Designing an antibody against a DUF192 protein

A tryptophan on a strand is the landmark of this site on a DUF192 domain-containing protein from Betaproteobacteria. All structures and binding effects here are model predictions, not experimental findings.

Target: MTSKANTIIHDSTGQALVTKLRHADSYFTRLRGLIGSPPLALQEGILISPCKQVHTHFMKYSIDVVFLDKHLTVINKIEAMPPWRVSSYVAVARYVLELPAYTAQDLEPADQLRLETR

Starting antibody Fv: VH: QVQLQQSGAEVKKPGESLKISCKGSGYNFDYVLIGWVRQMPGKGLEWMGIIVPSNGKSRYSPSFQGQVTISADKSISTAYMQWSSLKASDTAMYYCARVGAKPTDYGYYEMTGAFDIWGQGTMVTVSS VL: DIQMTQSPSTLSASVGDRVTITCRASQSIGDRLAWYQQKPGKAPKLLIYQATSLQSGVPSRFSGSESGTEFTLTISSLQPDDFATYYCQQTGPTHSTFGQGTKLEIK

Computed backbone of the complex, before any changes:
């Protein structure tokens, strides 16, 4: 399937936020998420779909959490979400992008992201 | 309105298997932590373990590791505890409980670690 | 493993008394401490979480305090409804332990 993009671009700056994108878009991959995984390296990210809420139970490190609508427009973000937390429910979200802590610093609500294959 | 409803009392013989249930209502079951607590007759409370129903990940007290299985079925908002072979020493009241959460200003809830909602308990009696 | 040593095991008191129950952790646990009340035949009821925070619906005569590894539950003026067994709990996210309990009886 050529629809499995590996790169996420921040439209307004042209900068790549992620170049090693993982997709959690099946029942089992959504259940698993990042639990038990090594920390995401710089350039890595996981895009969870459909998703409106996440938790960090059993995690051993903080992550950035970005809520996206169906058009990949940024709804809001959580920076450095610690372990043992539950996000607020974001009704309009279709996706959640999980990133290494502090990699979403320049994202603001209404920013546009796009997926690319490279 | 937020409730944990446990299955009814059980009278069993040593060597029998058993699965007891804990059904949640009035809140989002998937993203909380559900714990299990044993209380032997006339004794104190013992923490047995926890589970995250959304992914089934669990952790046991060392005293109970390998002695019981904690599981969940999020499609019906239910957590379970099961024994493959009951012993007379398993005679006790078993509670399930939800770990409380408080909101923060950061767009998430912090788990308090404390059990804020308890099931009514399931009495398990194992005798020959 | 963190041991929680609760004292006294049994406490006799009269209505109106100020009552203090103590729980000591075997190592530092920060504020990860809860207090519960349990009456015979009933599930425990949360009183205090994070060492000092009063659970919603719990009367203000209950309070918690901490000093190092020592935690205290205080009932400022004992009421008839307060005769019960009290437990502390260290609330570690992956492994938790309860104290042995304190039975509060009518003198």
């Amino acid at each position: 399937m050529t629809s499995k993009a590996n790169t996420i671009i921040h439209d307004s700056t042209g900068q790549a936020l992620v170049t090693k994108l993982r997709h959690a878009d099946s029942y089992f991959t959504r259940l698993r998420g990042l639990i038990g995984s090594p920390p995401l390296a710089l350039q890595e990210g996981i895009l969870i779909s459909p998703c409106k809420q996440v938790h960090t139970h059993f995690m051993k490190y903080s992550i950035d959490v970005v809520f996206l609508d169906k058009h990949l427009t940024v709804i809001n973000k959580i920076e450095a979400m610690p372990p043992w937390r539950v996000s607020s429910y974001v009704a309009v979200a279709r996706y959640v992008l999980e990133l290494p802590a502090y990699t979403a610093q320049d994202l603001e609500p209404a920013d546009q992201l796009r997926l690319e294959t490279r | 309105q937020v409730q944990l409803q446990q299955s009814g009392a059980e009278v069993k013989k040593p060597g029998e298997s058993l699965k007891i249930s804990c059904k949640g209502s009035g809140y989002n079951f998937d993203y909380v932590l559900i714990g299990w607590v044993r209380q032997m007759p006339g004794k104190g409370l013992e923490w047995m373990g926890i589970i995250v129903p959304s992914n089934g990940k669990s952790r046991y007290s060392p005293s109970f590791q390998g002695q019981v299985t904690i599981s969940a079925d999020k499609s019906i908002s239910t957590a379970y505890m099961q024994w493959s072979s009951l012993k007379a020493s398993d005679t006790a009241m078993y509670y399930c409980a939800r770990v409380g959460a408080k909101p923060t200003d950061y767009g998430y809830y912090e788990m308090t670690g404390a059990f804020d909602i308890w099931g009514q308990g399931t009495m398990v009696t194992v005798s020959s | 493993d963190i041991q929680m040593t609760q004292s006294p095991s049994t406490l006799s008191a009269s209505v109106g008394d100020r009552v203090t129950i103590t729980c000591r952790a075997s190592q530092s646990i920060g504020d990860r401490l809860a207090w519960y009340q349990q009456k015979p035949g009933k599930a425990p009821k949360l009183l205090i979480y994070q060492a000092t925070s009063l659970q919603s619906g719990v009367p203000s005569r209950f309070s918690g305090s901490e000093s190092g590894t020592e935690f205290t539950l205080t009932i400022s003026s004992l009421q008839p409804d307060d005769f019960a067994t009290y437990y502390c709990q260290q609330t570690g996210p992956t492994h938790s332990t309860f104290g042995q309990g304190t039975k509060l009886e009518i003198k």

Antibody residues are marked HC (heavy chain) or LC (light chain) and numbered sequentially along each chain. Unmarked residues are the target's. Each step makes its swaps in the best design so far.

Step 1. Q: HC Y31 in CDR-H1 touches Q53, H55 and V86 and hydrogen-bonds to Q53's backbone. HC V52 in CDR-H2 meets H55, H57 and F58. Do HC Y31→F and HC V52→F damage the interface? A: No, they are predicted to benefit binding, and both are kept. HC F31 loses that hydrogen bond but reaches V54, while HC E110 gains a salt bridge to R85. HC F52 may cover its aromatic neighbours better than valine did, though either swap could be responsible.

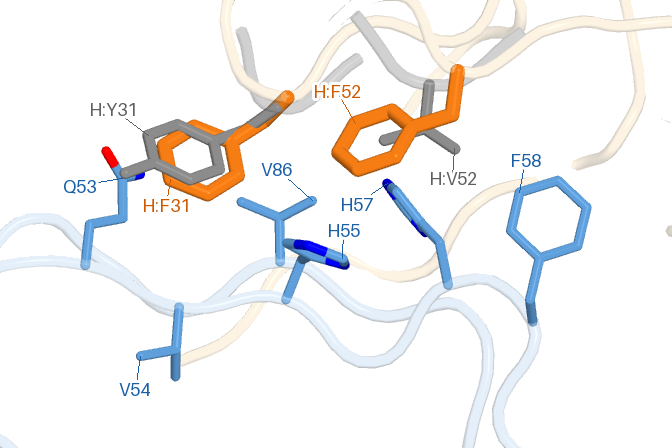
HC Y31→F and HC V52→F near Q53, H55, H57 and F58, with old side chains gray, new ones orange and target residues blue. Throughout, dashed lines are the polar contacts of just the one model drawn; a bond that most other predictions lack is treated as absent in the text.

Step 2. Q: In CDR-H3, HC Y106 grazes I78 and HC G113 makes no lasting contact; nor does LC G92 in CDR-L3. Would HC Y106→L, HC G113→F and LC G92→T make predicted binding weaker or stronger? A: Stronger, most likely, so all carry forward. HC F113 now rests against W84, while the other swaps add no contact. Extra aromatic packing is a plausible reason.

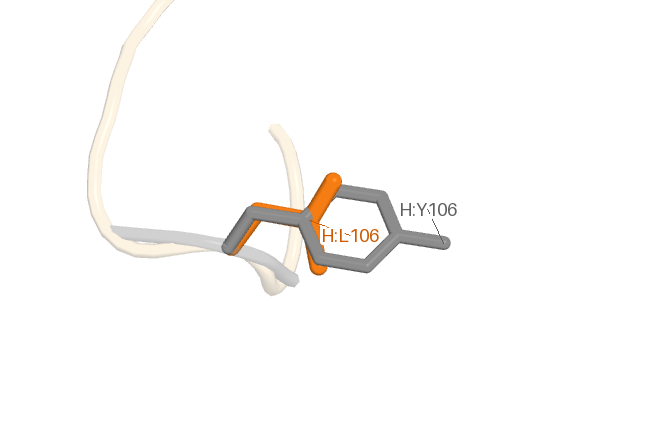
HC Y106→L, with no target residue near enough to draw.

Step 3. Q: HC F52 lies against H55, H57 and F58, and HC S58 in the same loop brushes F58. Would HC F52→I and HC S58→T be expected to raise or lower binding? A: Lower it sharply, most likely. Isoleucine keeps the same neighbours and threonine has no stable contact, while HC L33 loses W84 and the R85 salt bridge disappears. A branched side chain may substitute poorly for a flat ring.

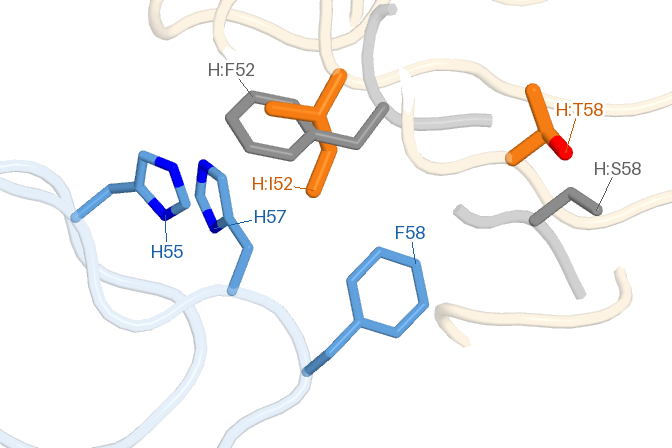
HC F52→I and HC S58→T beside H55, H57 and F58.

Step 4. Q: In CDR-H3, HC G107 hydrogen-bonds to S88 through its backbone, and HC M111 touches H57, W84 and V86. Is the variant with HC G107→Q and HC M111→F predicted to bind more strongly? A: No, its modelled binding is far weaker. It has no reliable placement, so contacts cannot explain why. A rigid ring might not fit where flexible methionine does.

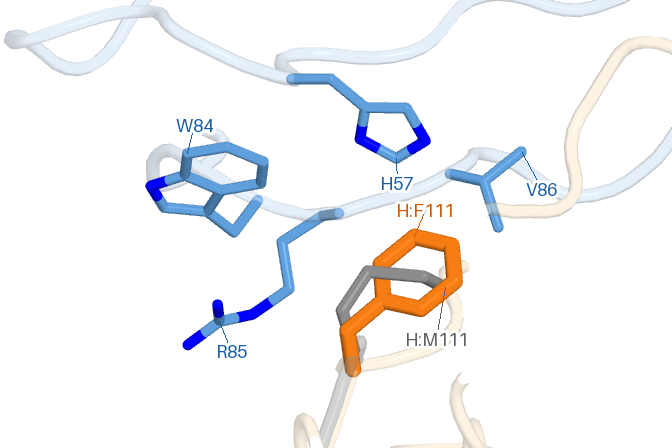
HC M111→F among H57, W84, R85 and V86.

Step 5. Q: HC L33 in CDR-H1 sits against H57 and W84, and HC G107 bonds to S88. Do HC L33→E and HC G107→Y harm the interface? A: Yes, binding is predicted to suffer badly. Tyrosine retains the S88 bonds and reaches I78. Glutamate hydrogen-bonds to H57 but leaves W84, and the R85 salt bridge goes. Burying a charge in leucine's place may be costly.

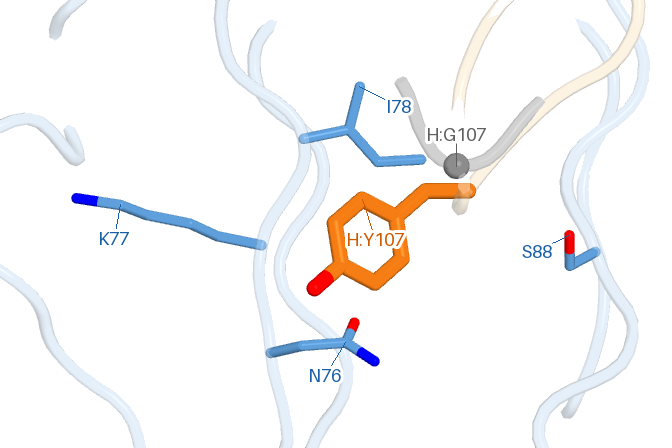
HC G107→Y near N76, K77, I78 and S88.

Step 6. Q: HC F31 contacts Q53, V54, H55 and V86, while HC Y108 in CDR-H3 nestles against I78, M81, P82 and R85. Would HC F31→L and HC Y108→H weaken or strengthen predicted binding? A: Weaken it greatly, most likely. The modelled complex is too uncertain to read contacts from. Both replacements are smaller and may leave these surfaces poorly covered.

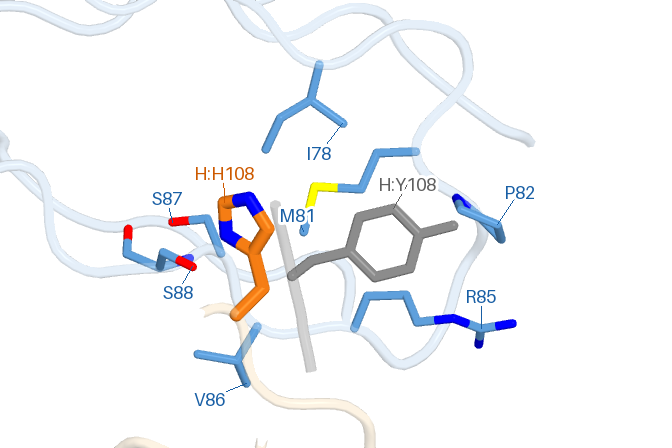
HC Y108→H laid onto the earlier design's pose, beside I78, M81, P82 and R85.

Step 7. Q: HC L33 touches H57 and W84, HC F52 meets H55, H57 and F58, and HC Y108 covers the patch around M81. Would HC L33→M, HC F52→M and HC Y108→F be expected to raise or lower binding? A: A steep drop is predicted. HC M33 and HC F108 keep their neighbours, but HC M52 loses F58. New hydrogen bonds to Q53 and H55 apparently cannot offset this and the lost H57 hydrogen bond and R85 salt bridge.

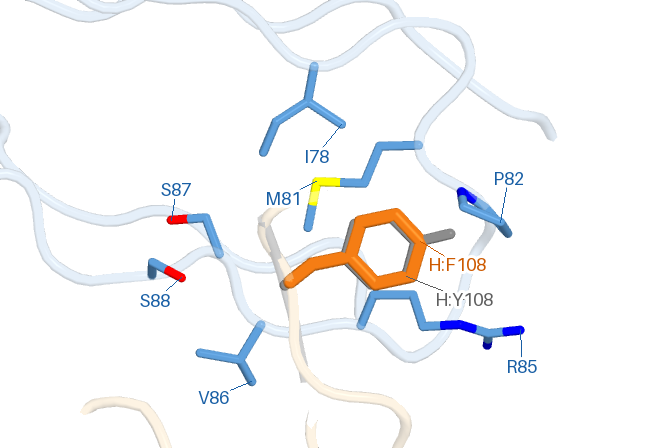
HC Y108→F against I78, M81, P82 and R85.

Step 8. Q: Beside HC Y108 on the M81 patch, HC Y109 forms a backbone hydrogen bond with V86. Are HC Y108→V and HC Y109→F predicted to strengthen binding? A: No, it appears much weaker. The backbone bond survives, but the antibody shifts and valine only skims V86. It is probably too short to span the patch.

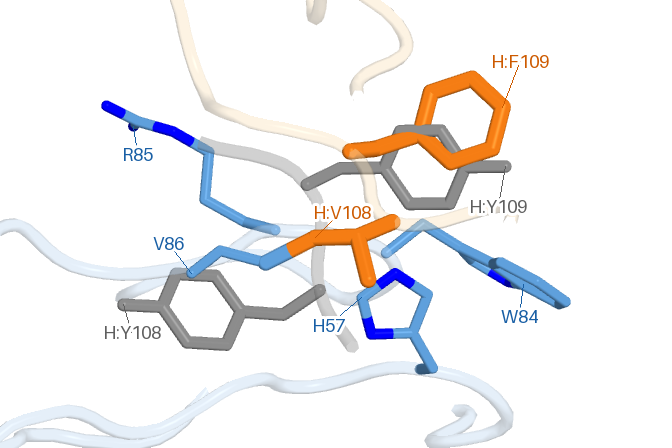
HC Y108→V and HC Y109→F near H57, W84, R85 and V86, with the old binder laid onto the new pose.

Step 9. Q: HC L33 meets H57 and W84, HC K57 in CDR-H2 lies along I35 and F58, and HC Y108 covers the M81 patch. Do HC L33→S, HC K57→A and HC Y108→N damage the interface? A: Yes, binding is expected to suffer severely. No dependable structure emerges, though shrinking all three side chains presumably removes much nonpolar packing.

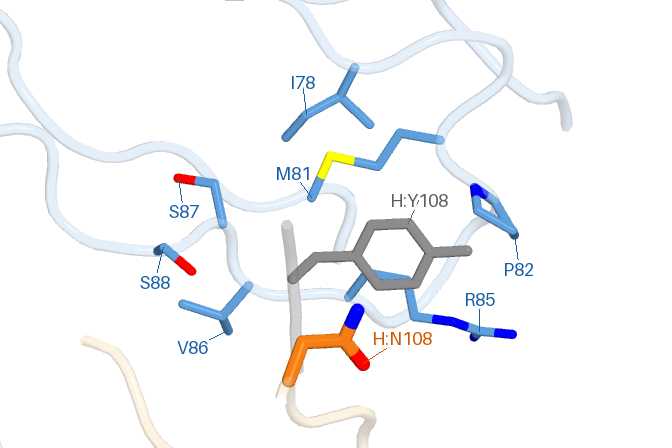
HC Y108→N laid onto the earlier design's pose, near I78, M81, P82 and R85.

Step 10. Q: HC F31 rests by H55 and V86, HC Y108 on the M81 patch, and LC P93 of CDR-L3 on W84. Would HC F31→P, HC Y108→R and LC P93→N make modelled binding weaker or stronger? A: Far weaker, most likely. The antibody's position is uncertain, so any reason is tentative. Proline may distort CDR-H1, and the polar replacements may suit their largely nonpolar surroundings poorly.

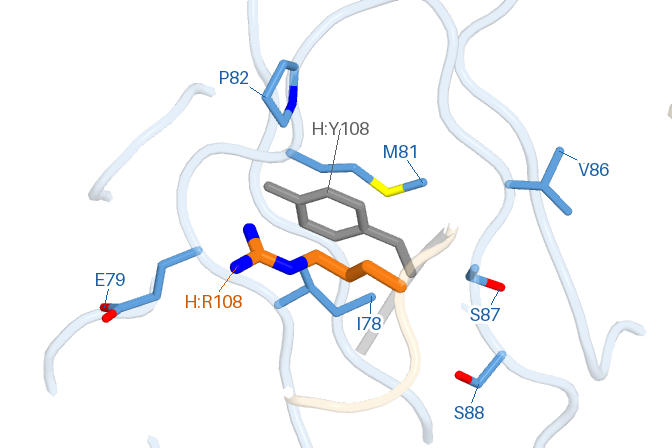
HC Y108→R laid onto the earlier design's pose, near I78, E79, M81 and P82.

Step 11. Q: In CDR-H2, HC N55 touches L31, HC K57 meets I35 and F58, and HC S58 grazes F58. Would HC N55→E, HC K57→I and HC S58→T be expected to raise or lower binding? A: Raise it, most likely, and this becomes the best design so far. Glutamate stays on L31, isoleucine holds only F58, and threonine makes no lasting contact. The contacts do not explain the gain, though isoleucine may suit F58 better than charged lysine.

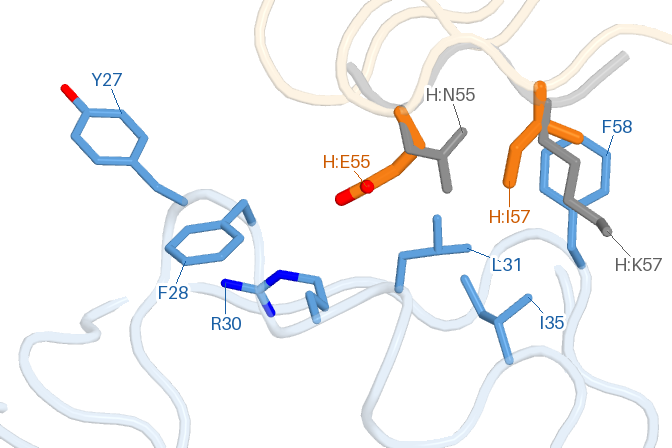
HC K57→I and HC N55→E near R30, L31, I35 and F58.

Step 12. Q: HC L33 and LC P93 both touch W84, and HC Y108 covers the M81 patch. Is the variant with HC L33→M, HC Y108→D and LC P93→R predicted to bind more strongly? A: No, it appears far weaker. Methionine keeps leucine's contacts, but arginine leaves W84. Aspartate forms a salt bridge with R85 while giving up I78 and P82. The charge pair seemingly cannot repay the lost packing.

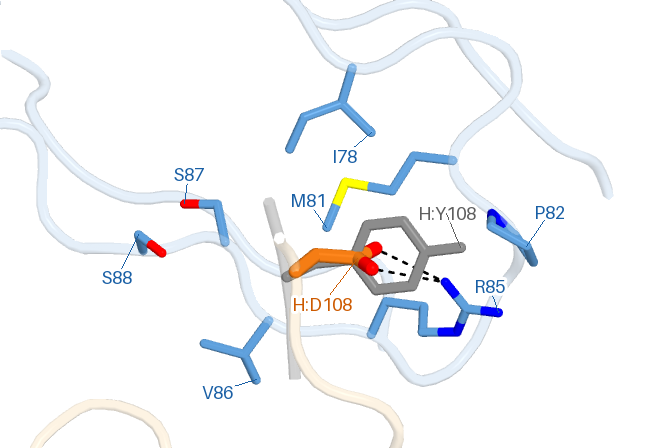
HC Y108→D beside I78, M81, P82 and R85.

Step 13. Q: HC F52 contacts H55, H57 and F58, while the backbones of HC G107 and HC Y109 bond to S88 and V86 respectively. Do HC F52→P, HC G107→Y and HC Y109→S hurt the interface? A: Yes, binding is predicted to suffer greatly. The backbone bonds persist and tyrosine reaches I78, but proline touches only F58. Uncovering the histidines is a plausible cause.

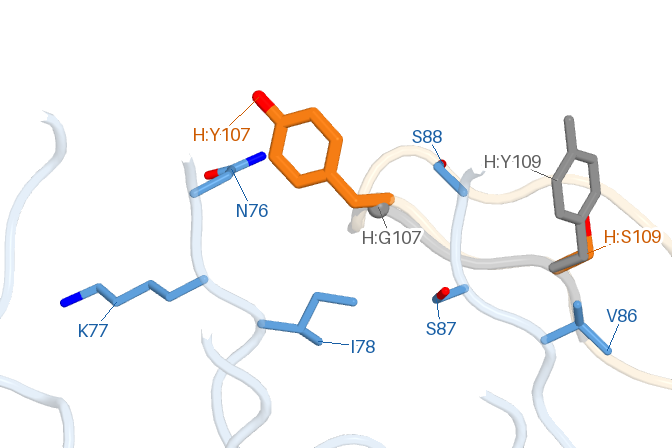
HC G107→Y and HC Y109→S near I78, V86 and S88.

Step 14. Q: HC I57 touches F58, HC G107 bonds to S88, and HC Y108 lies on the M81 patch. Would HC I57→L, HC G107→Q and HC Y108→F make predicted binding weaker or stronger? A: Weaker, most likely. Yet the old contacts remain, leucine adds I35, and glutamine touches I78 and hydrogen-bonds to N76 and K77's backbone. Contacts offer no explanation; perhaps glycine's flexibility or tyrosine's hydroxyl matters.

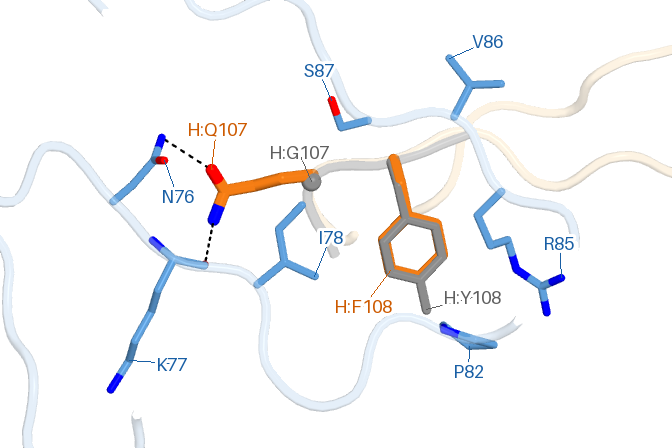
HC Y108→F and HC G107→Q near N76, K77, I78 and R85.

Step 15. Q: HC Y108 covers the M81 patch, and HC F113 leans on W84. Would HC Y108→N and HC F113→L be expected to raise or lower binding? A: Lower it a great deal, most likely. Leucine still meets W84, but asparagine turns to S87 and the S88 backbone, and HC G107 loses its S88 bonds. The vacated patch and disturbed backbone pairing probably both contribute.

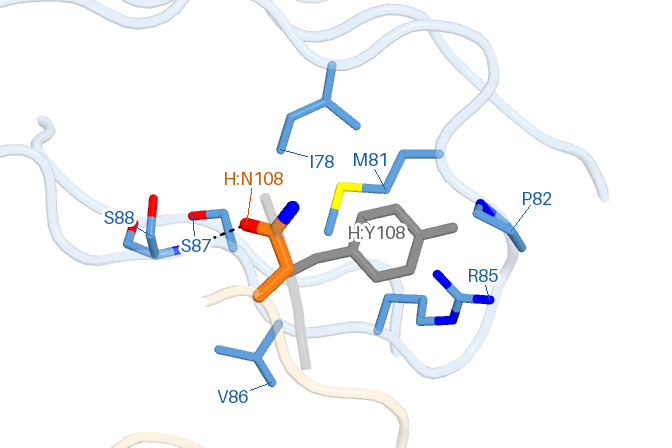
HC Y108→N beside I78, M81, S87 and S88.

Step 16. Q: HC I57 meets F58, HC Y108 the M81 patch, and HC F113 the ring of W84. Are HC I57→V, HC Y108→W and HC F113→W predicted to strengthen binding? A: No, it appears much weaker. Each position keeps its partners, leaving the loss unexplained. The bulkier tryptophans may fit awkwardly.

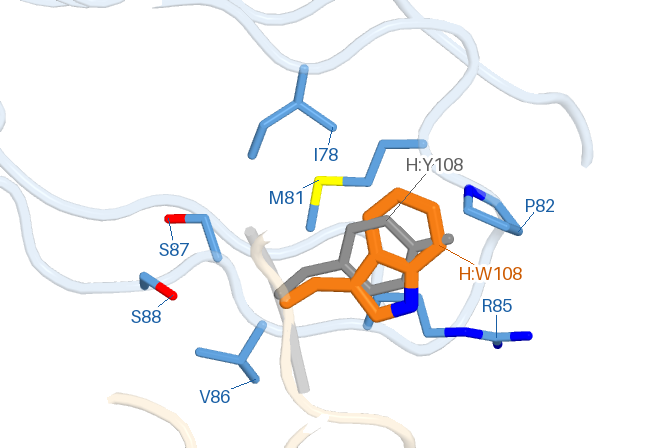
HC Y108→W against I78, M81, P82 and R85.

Step 17. Q: HC F31 touches Q53, H55 and V86, HC Y108 covers the M81 patch, and HC Y109 bonds to V86's backbone. Do HC F31→Y, HC Y108→F and HC Y109→D damage the interface? A: Yes, binding is expected to suffer. Contacts do not show why, since they persist and HC Y31 regains its bond to Q53. Removing the HC Y108 hydroxyl or adding a charge next door may carry a cost.

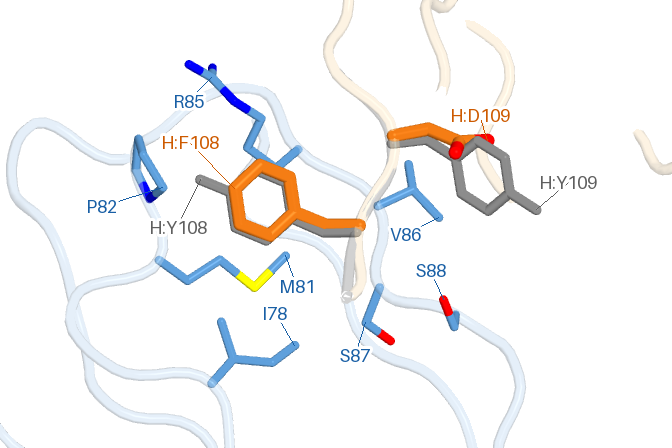
HC Y108→F and HC Y109→D near M81, P82, R85 and V86.

The best design overall combines steps 1, 2 and 11. It has a confidently modelled interface and is predicted to bind far better than the start.

Final design: VH: QVQLQQSGAEVKKPGESLKISCKGSGYNFDFVLIGWVRQMPGKGLEWMGIIFPSEGITRYSPSFQGQVTISADKSISTAYMQWSSLKASDTAMYYCARVGAKPTDLGYYEMTFAFDIWGQGTMVTVSS VL: DIQMTQSPSTLSASVGDRVTITCRASQSIGDRLAWYQQKPGKAPKLLIYQATSLQSGVPSRFSGSESGTEFTLTISSLQPDDFATYYCQQTTPTHSTFGQGTKLEIK

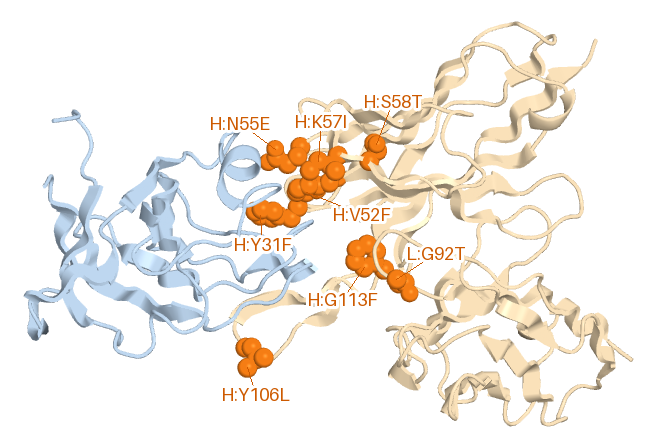
The final complex, with the target pale blue, the binder pale orange and side chains changed from the start as orange spheres.

What does this target want? Swaps always came in groups, so preferences at single positions are inferences. The predictions favor phenylalanines at HC 31 and HC 52 against the H55 surface, and a nonpolar residue such as HC I57 on F58. Around W84, they favor packing from HC L33, HC M111, HC F113 and LC P93. They also favor a CDR-H3 whose backbone pairs with S88, V86 and W84, with glycine at HC 107 and tyrosine at HC 108 covering I78, M81, P82 and R85.

Every variant that replaced HC G107 or HC Y108 is predicted to bind worse, even with another aromatic ring in the tyrosine's place. The predictions likewise discourage removing the ring at HC 52, making HC 33 polar, or trading nonpolar packing for an extra hydrogen bond or salt bridge.